Shaping a minibinder for the uS5 alanine N-acetyltransferase

An arginine stood on a helix of our target, its positive charge right beside a leucine. The target was the [ribosomal protein uS5]-alanine N-acetyltransferase of Pseudomonadota, and its partner was a helical minibinder of 64 residues. Every structure and outcome you will meet here was computed, and none was measured at the bench.

The target sequence was: MNKDVIATARLQLRVLMPEHAAMLQEYLLTNRSHLAPWEPVRDEEFFSLEKCEERLLASSRLIDAGLAVHFAVCMDEKMIGICNFSNIVRGVFHACHLGYAIAEKQQGQGYMQEAVRAGIGHMFQQQGLHRVMANYVPENLRSAALLERLGFEKEGYAKSYLKINGVWRDHILTALVNVDN

The binder began as: MSALEIFIDRYINSDNKEELKLLIDQIIDEGFSRKEAEEVLKRMKNEESAKFFEDALEEYYEGR

Modelled complex:
């Protein structure tokens, strides 16, 4: 199904597997406060090694079913971010959803754009998808800028869309269409 | 609509156990708390599927 690694100029995108549980745990713990405003509320068990392993086992089953491709974004064997393609739907839709995050210390270097561009390339070329969708809270100016630079176009506005960090948040809905099909 | 909500809407009232297992895996993969997973359970209308889902959640959250 997937190659083990997608290489870019500076990064490696590795499909997250249960063997990466410790690496994932370190990334999440190090970046916990930085990421919390943009994510659902997490209890302490979420960050344990055991729960990281269990989530990666569940992730591996979703990947095996062709429903997701989850990449760790790595630089020199260190996980610095996540680039996830989820809810893959085939048939007449051929689409998925993109989620991403990057370590606070690694912001401002173009790494997230480099990683997401490579991941999208994989989804269009190797997975044959037609559309990648990405949503963000309006206050997330970095995501707005990133998605615009990658060519995503706004398709809608969803009021009270998701409960994030205890609060219902509006989202801007965007998509990138694979014009080479 | 979020990727997660689309996935949940697609499978939440399924009577197919394989689809329910994928829903359970998605809930686990997203890192839902027990409380958040129980909110999904409350939305289920098929009683047999809800029992299957509830049993899987009890095993996961109690099997720490």
């Amino acid at each position: 199904m997937n190659k083990d690694v997608i290489a870019t100029a500076r990064l490696q995108l590795r499909v997250l597997m249960p063997e990466h549980a410790a690496m994932l745990q370190e990334y999440l713990l190090t970046n916990r406060s930085h990421l919390a405003p943009w994510e659902p509320v997490r209890d302490e068990e979420f960050f344990s090694l055991e729960k990281c392993e269990e989530r990666l086992l569940a992730s591996s089953r979703l990947i095996d079913a062709g429903l997701a491709v989850h990449f760790a974004v790595c630089m020199d064997e260190k996980m610095i971010g996540i680039c996830n393609f989820s809810n893959i739907v085939r048939g007449v839709f051929h689409a998925c959803h993109l989620g991403y995050a990057i370590a606070e210390k690694q912001q401002g270097q173009g790494y997230m754009q480099e990683a997401v561009r490579a991941g999208i390339g994989h989804m269009f070329q190797q997975q044959g998808l037609h559309r990648v969708m990405a949503n963000y809270v309006p206050e997330n100016l970095r995501s707005a800028a990133l998605l615009e630079r990658l060519g995503f176009e706004k398709e809608g506005y969803a009021k009270s869309y998701l409960k994030i960090n205890g609060v219902w948040r509006d989202h801007i809905l965007t998509a990138l269409v694979n014009v080479d099909n | 609509m979020s990727a997660l909500e689309i996935f949940i809407d697609r499978y939440i009232n399924s009577d197919n156990k394989e689809e329910l297992k994928l829903l359970i895996d998605q809930i686990i993969d997203e890192g839902f708390s027990r409380k958040e997973a129980e909110e999904v359970l409350k939305r289920m209308k098929n009683e047999e599927s809800a029992k299957f889902f509830e049993d899987a959640l009890e095993e996961y959250y109690e099997g720490r």

That arginine was the target's R61, and it formed a salt bridge with D25 on the binder's second helix. The binder's first helix lay against target L67 and N87, and its N-terminus reached target H97, Y161 and L162. In each round, a script made replacements in the best binder so far, which I will call the reference.

We began with A3G. Binder A3, in the N-terminal loop, packed against target H97 and made a backbone hydrogen bond to N87. Binding after A3G was predicted to be stronger, and this became the reference. The glycine only grazed those two residues, so contacts did not explain the gain. Perhaps a more flexible loop helped.

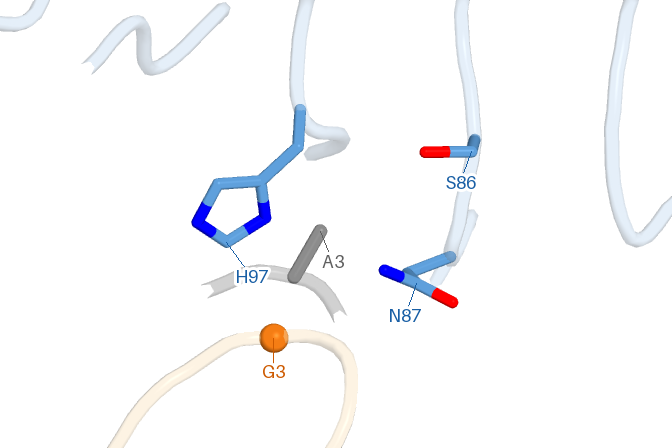
A3G near target S86, N87 and H97, with the old side chain gray, the new one orange and target residues blue. Only one of the repeated predictions is pictured each time, with dashes for its possible hydrogen bonds; the text counts only contacts that most of the models share.

Next came L4I+F7Y+D29Q+R64M. In the first helix, L4 brushed target N87 and F7 rested on L67. D29 lay against target S59 and L62, and the terminal R64 skimmed E45 and K51. The combination compromised predicted affinity and was dropped. Yet Y7 added target N87, Q29 added H70, M64 settled on E45, and binder G3 and Q26 gained hydrogen bonds to N87. Extra contacts were evidently not enough, and no one replacement could be blamed.

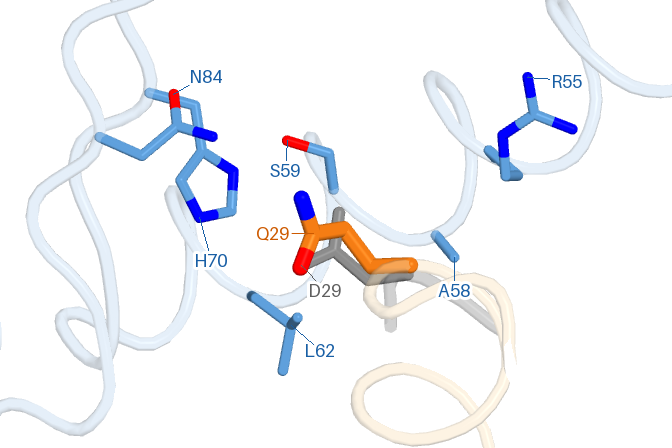
D29Q among target R55, A58, S59, L62, H70 and N84.

Round three was D25F, at the aspartate that paired with target R61 and packed on A58 and L62. Relative to the reference, it weakened the modelled association. Phenylalanine kept the packing but could not form the salt bridge, and binder L22 lost target A65. The missing negative charge was the likeliest cause.

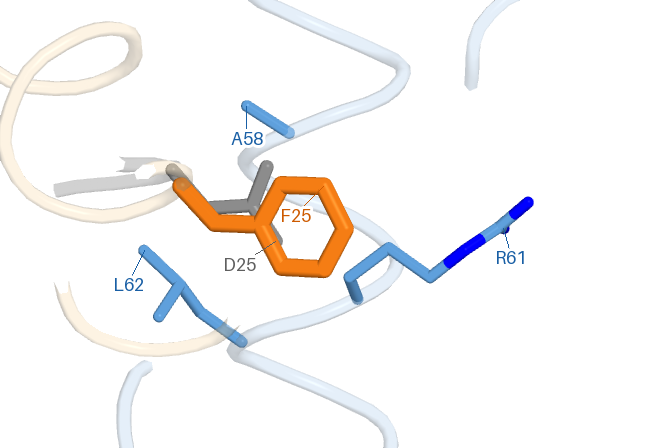
D25F beside target A58, R61 and L62.

Then came I6E, in the first helix, where the isoleucine lightly touched target V89. In this variant, the predicted bond with the target was far weaker than in the reference, and no reliable pose emerged. A charge may have been unwelcome near that nonpolar valine, with the binder seated as it then was.

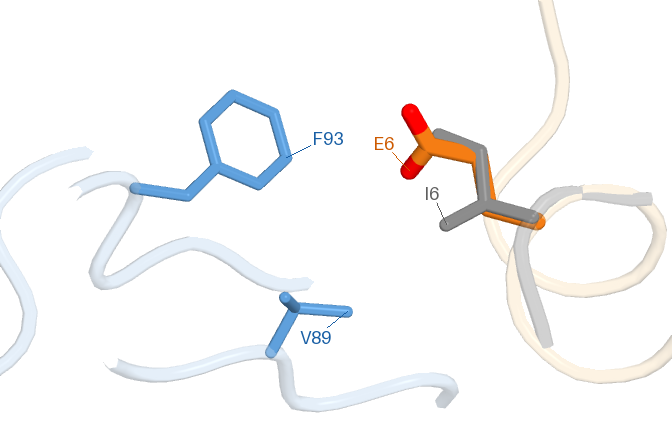
I6E overlaid on the earlier pose, with target V89 and F93.

Round five combined I6T+E30D+Y60V+R64K. I6 grazed target V89, and the backbone of E30 hydrogen-bonded to R42. Y60, in the fourth helix, lay on target K51 and E54, with a backbone hydrogen bond to K51, while R64 brushed E45 and K51. With these replacements, the binder's computed hold loosened sharply, and its position became uncertain. Valine in place of the broad tyrosine ring may have given up useful packing, but it was not tested alone.

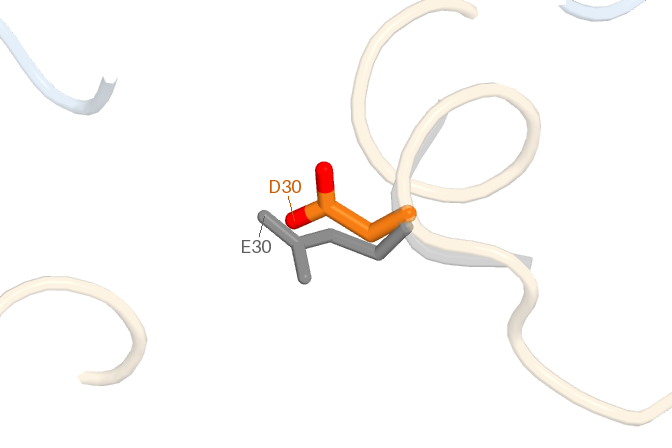
E30D overlaid on the earlier pose, with no target residue close enough to draw.

In L4Y+Y11M+E30S+Y60G, the first helix changed at L4 and Y11, which skimmed target N87 and L67 respectively. E30 had its backbone bond to target R42, and Y60 lay across K51 and E54. Binding was predicted to be much weaker, with no dependable placement. Glycine removes a side chain and tends to destabilize a helix, which made Y60G one suspect among several.

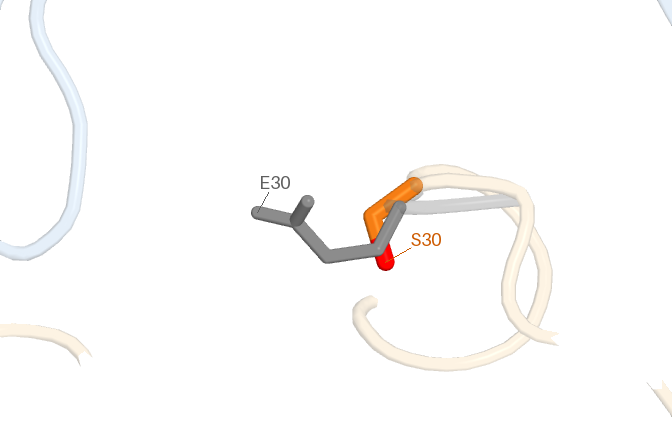
E30S superimposed on the earlier pose, with no target residue within drawing range.

The seventh round was R10E+I28P+E30D+Y60F. R10 sat at the edge of target L67, I88 and V89, and I28 packed on R55 and A58. E30 and Y60 still met target R42 and the K51 and E54 pair. These mutations severely compromised predicted affinity and left the pose unresolved. Proline could have disrupted the second helix, although the charge reversal and the other changes might also have mattered.

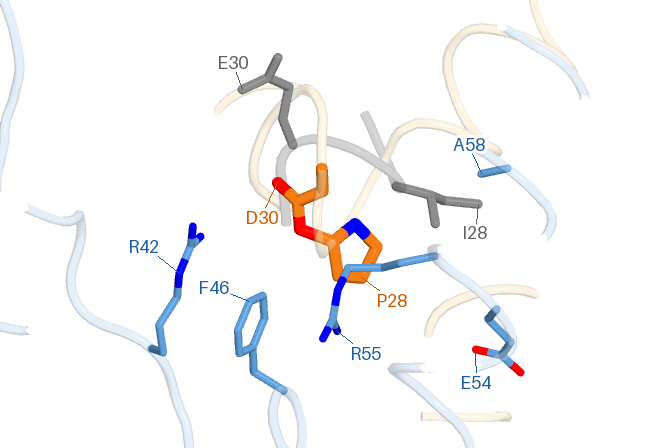
I28P and E30D overlaid on the earlier pose, with target R42, F46, E54, R55 and A58.

D25R returned to the aspartate that bridged to target R61 and lay against A58 and L62. Relative to the reference, it greatly weakened the computed association, and no trustworthy pose remained. The arginines probably repelled each other. That would fit both variants here: removing the negative charge cost something, and reversing it cost more.

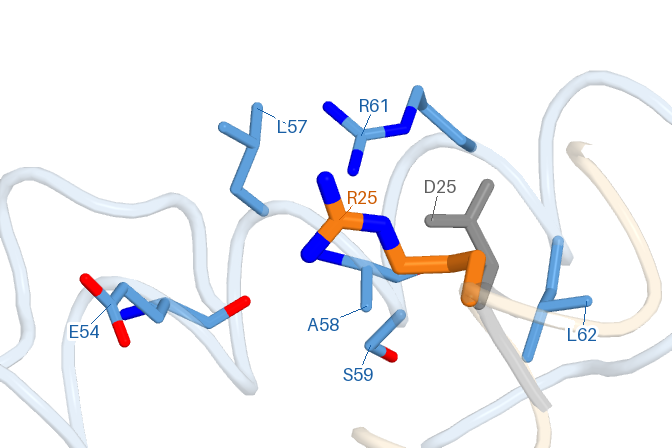
D25R laid onto the earlier pose, with target E54, L57, A58, S59, R61 and L62.

Then we had G3P+I8A+D9E+Q26Y. G3 grazed target N87 and H97, Q26 grazed L62 and N87, and I8 and D9 had no lasting target contact. In this variant, the modelled bond was far weaker than in the reference. P3 now lay on target Y161 and L162, Y26 packed on L62, and A8 and E9 stayed clear. Proline may have redirected the loop, or alanine may have weakened the binder's own packing.

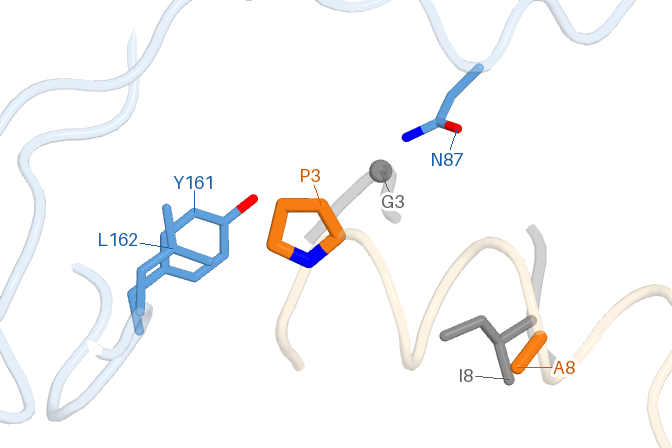
G3P and I8A, with the old binder laid onto the new pose, and target N87, Y161 and L162.

Round ten was D29F, at the second-helix aspartate that lay on target S59 and L62. With it, the predicted hold tightened, and the reference now carried A3G+D29F. The ring packed against target S59 and H70. An aromatic face plausibly suited the histidine and avoided burying a charge. Q29 had also reached H70, in a weaker combination, so merely touching it guaranteed nothing.

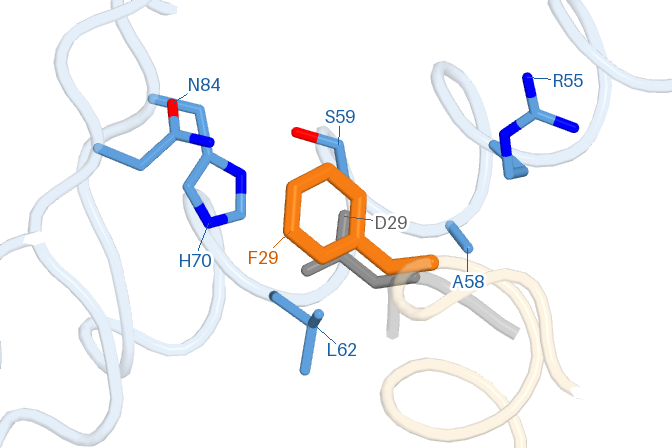
D29F among target R55, A58, S59, L62, H70 and N84.

Next was L22I+F29Y+G31L+R64V. L22 rested on target A65 and L67, and F29 on S59 and H70. G31, in the loop after that helix, skimmed target R42, F46 and R55, while R64 had no stable partner. Binding afterwards was predicted to be far weaker, without a convincing pose. The tyrosine's hydroxyl might have fitted poorly, or leucine might have crowded the glycine's turn, but the effects could not be separated.

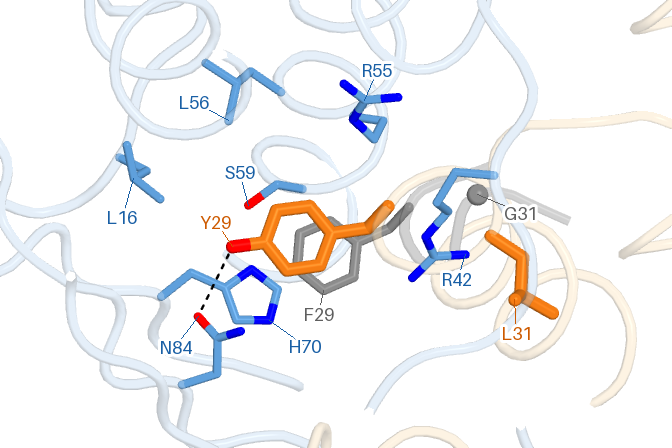
F29Y and G31L with target L16, R42, R55, L56, S59, H70 and N84.

Round twelve tried I6E again, with I6 now brushing target N87 and H97. The mutation boosted predicted affinity and joined the reference. E6 hydrogen-bonded to target Y161, a natural pairing of carboxylate and tyrosine hydroxyl. Notice that only D29F distinguished this variant from the one in round four. F29 may have seated the binder so that the glutamate could find a polar partner.

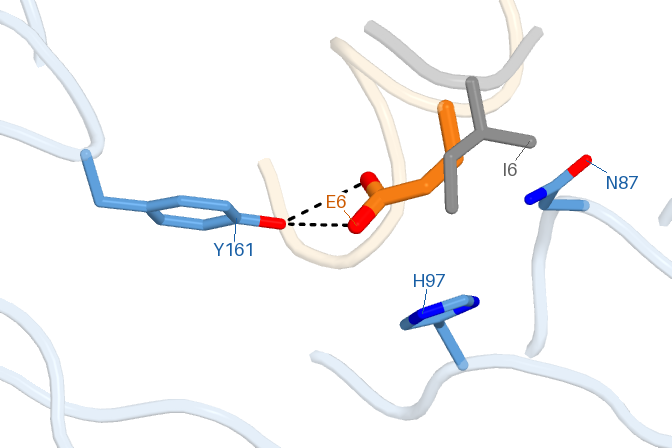
I6E with target N87, H97 and Y161.

Q26R followed, at a second-helix glutamine that just reached target L62. Relative to the reference, it left the modelled association about the same and was not kept. R26 packed on target L62, binder S2 hydrogen-bonded to S86, and binder E6 leaned on H97, but Y60 lost its contacts with target K51. Gains and losses may have cancelled.

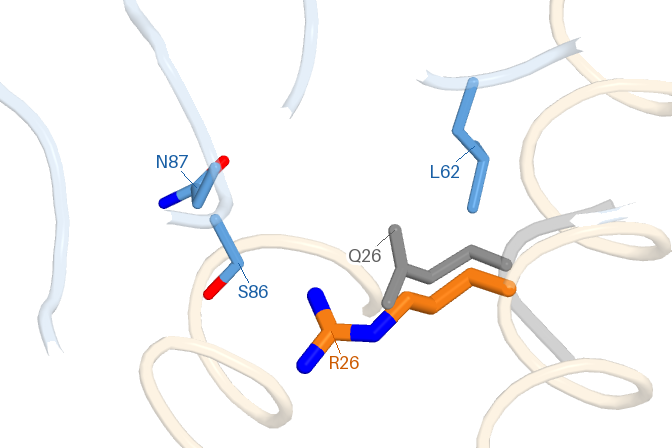
Q26R with target L62, S86 and N87.

M44I changed a loop residue with no regular target contact. In this variant, the predicted bond was about as strong as in the reference, which stayed in place. I44 also kept away from the target, probably the reason it mattered so little. Binder R10 lost its hydrogen bond to target N87 at no evident cost.

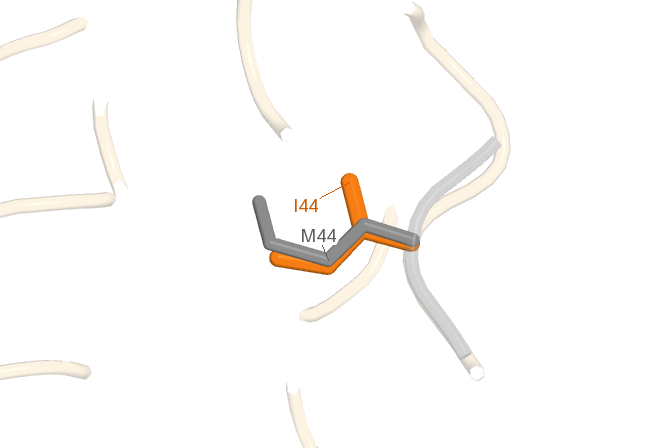
M44I, with no target residue near enough to show.

I28V shortened the side chain lying on target R55 and A58. With it, the computed hold was essentially unchanged, and isoleucine stayed. Valine kept both contacts, suggesting that the extra carbon contributed little.

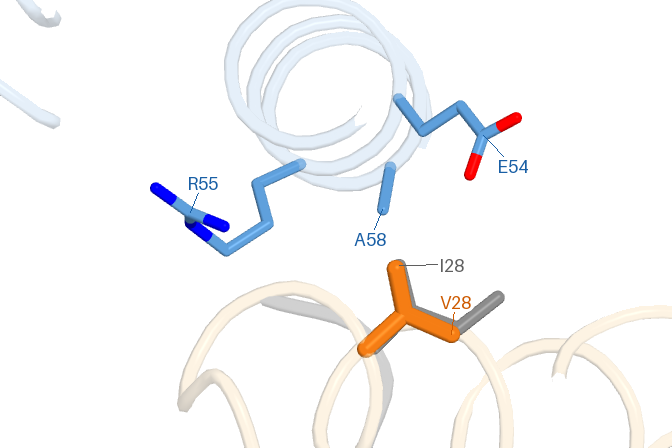
I28V beside target E54, R55 and A58.

L22F enlarged the residue resting on target A65 and L67. Binding after L22F was predicted to be much the same, so leucine remained. The ring covered the same nonpolar residues, which apparently accepted more bulk without rewarding it.

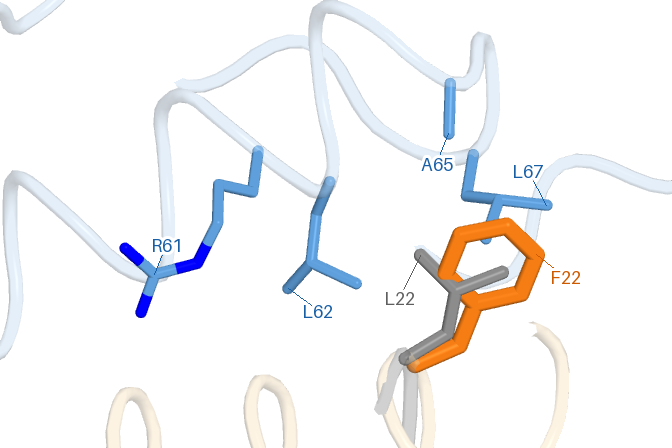
L22F with target R61, L62, A65 and L67.

Round seventeen brought S2A+Y11F+I12V+Q26R. The backbone of S2 hydrogen-bonded to target S86, Y11 grazed L67, Q26 grazed L62, and I12 had no steady partner. Together the mutations boosted predicted affinity, and all entered the reference. A2 packed on target H97 and L98, F11 on L67 and R26 on L62, while V12 stayed clear. Binder M1 gained target I164 and binder E6 packed on H97 and Y161, though Y60 let go of target K51. Since Q26R alone had been neutral, the gain seemed to need at least one of the others, perhaps through closer nonpolar packing.

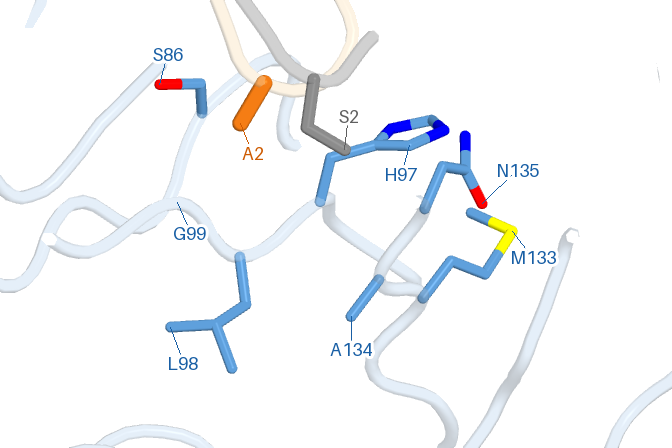
S2A among target S86, H97, L98, G99, M133, A134 and N135.

R34K altered a third-helix arginine that made no lasting contact with the target. Relative to the reference, it did not appreciably alter the predicted association and was left out. Lysine kept the charge and likewise stayed off the interface, which probably explained the indifference.

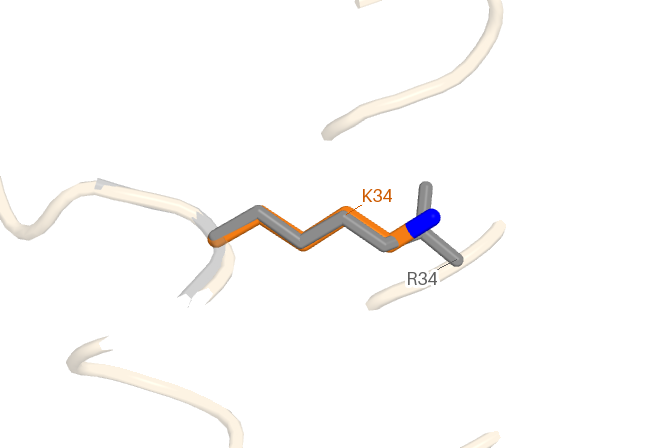
R34K, with no target residue close enough to appear.

The best design was therefore the one from round seventeen, carrying S2A+A3G+E6 in place of I6, together with Y11F+I12V+Q26R+D29F. It was predicted to bind far better than the starting binder, with a confidently modelled interface.

Its sequence was: MAGLEEFIDRFVNSDNKEELKLLIDRIIFEGFSRKEAEEVLKRMKNEESAKFFEDALEEYYEGR

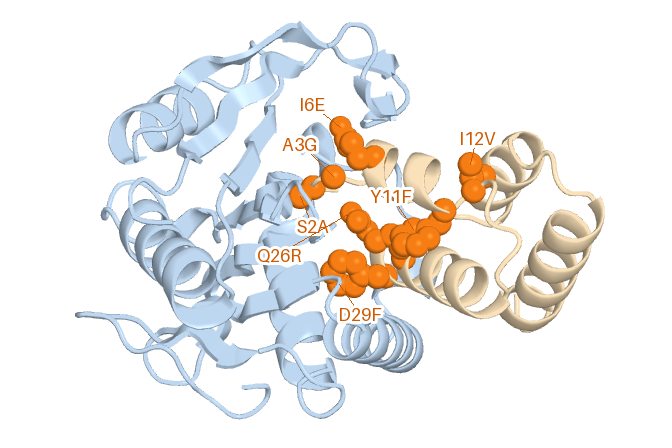
The whole final complex, with the target pale blue, the binder pale orange and side chains that differ from the start as orange spheres.

So what did this target want? Along the binder's second helix, the predictions favored aspartate at 25 facing target R61, and phenylalanine at 29 against S59, L62 and H70. They accepted leucine or phenylalanine at 22, and isoleucine or valine at 28. In the first helix, they favored glutamate at 6 for target Y161, but only with F29 present. Small residues at 2 and 3 suited the N-terminal loop, with glycine's benefit shown on its own.

Other contacts were less well tested. Binder F7 and F11 covered target L67, R10 hydrogen-bonded to target N87 and I88, and M1 rested on target P40, L162 and I164. The backbones of binder E30 and G31 met target R42, and Y60 hydrogen-bonded to target E54.

The predictions argued most clearly against removing or reversing the charge at 25. They also suggested caution with proline at 3 or 28 and with replacing E30, G31 or Y60, although those changes were only ever seen in combination.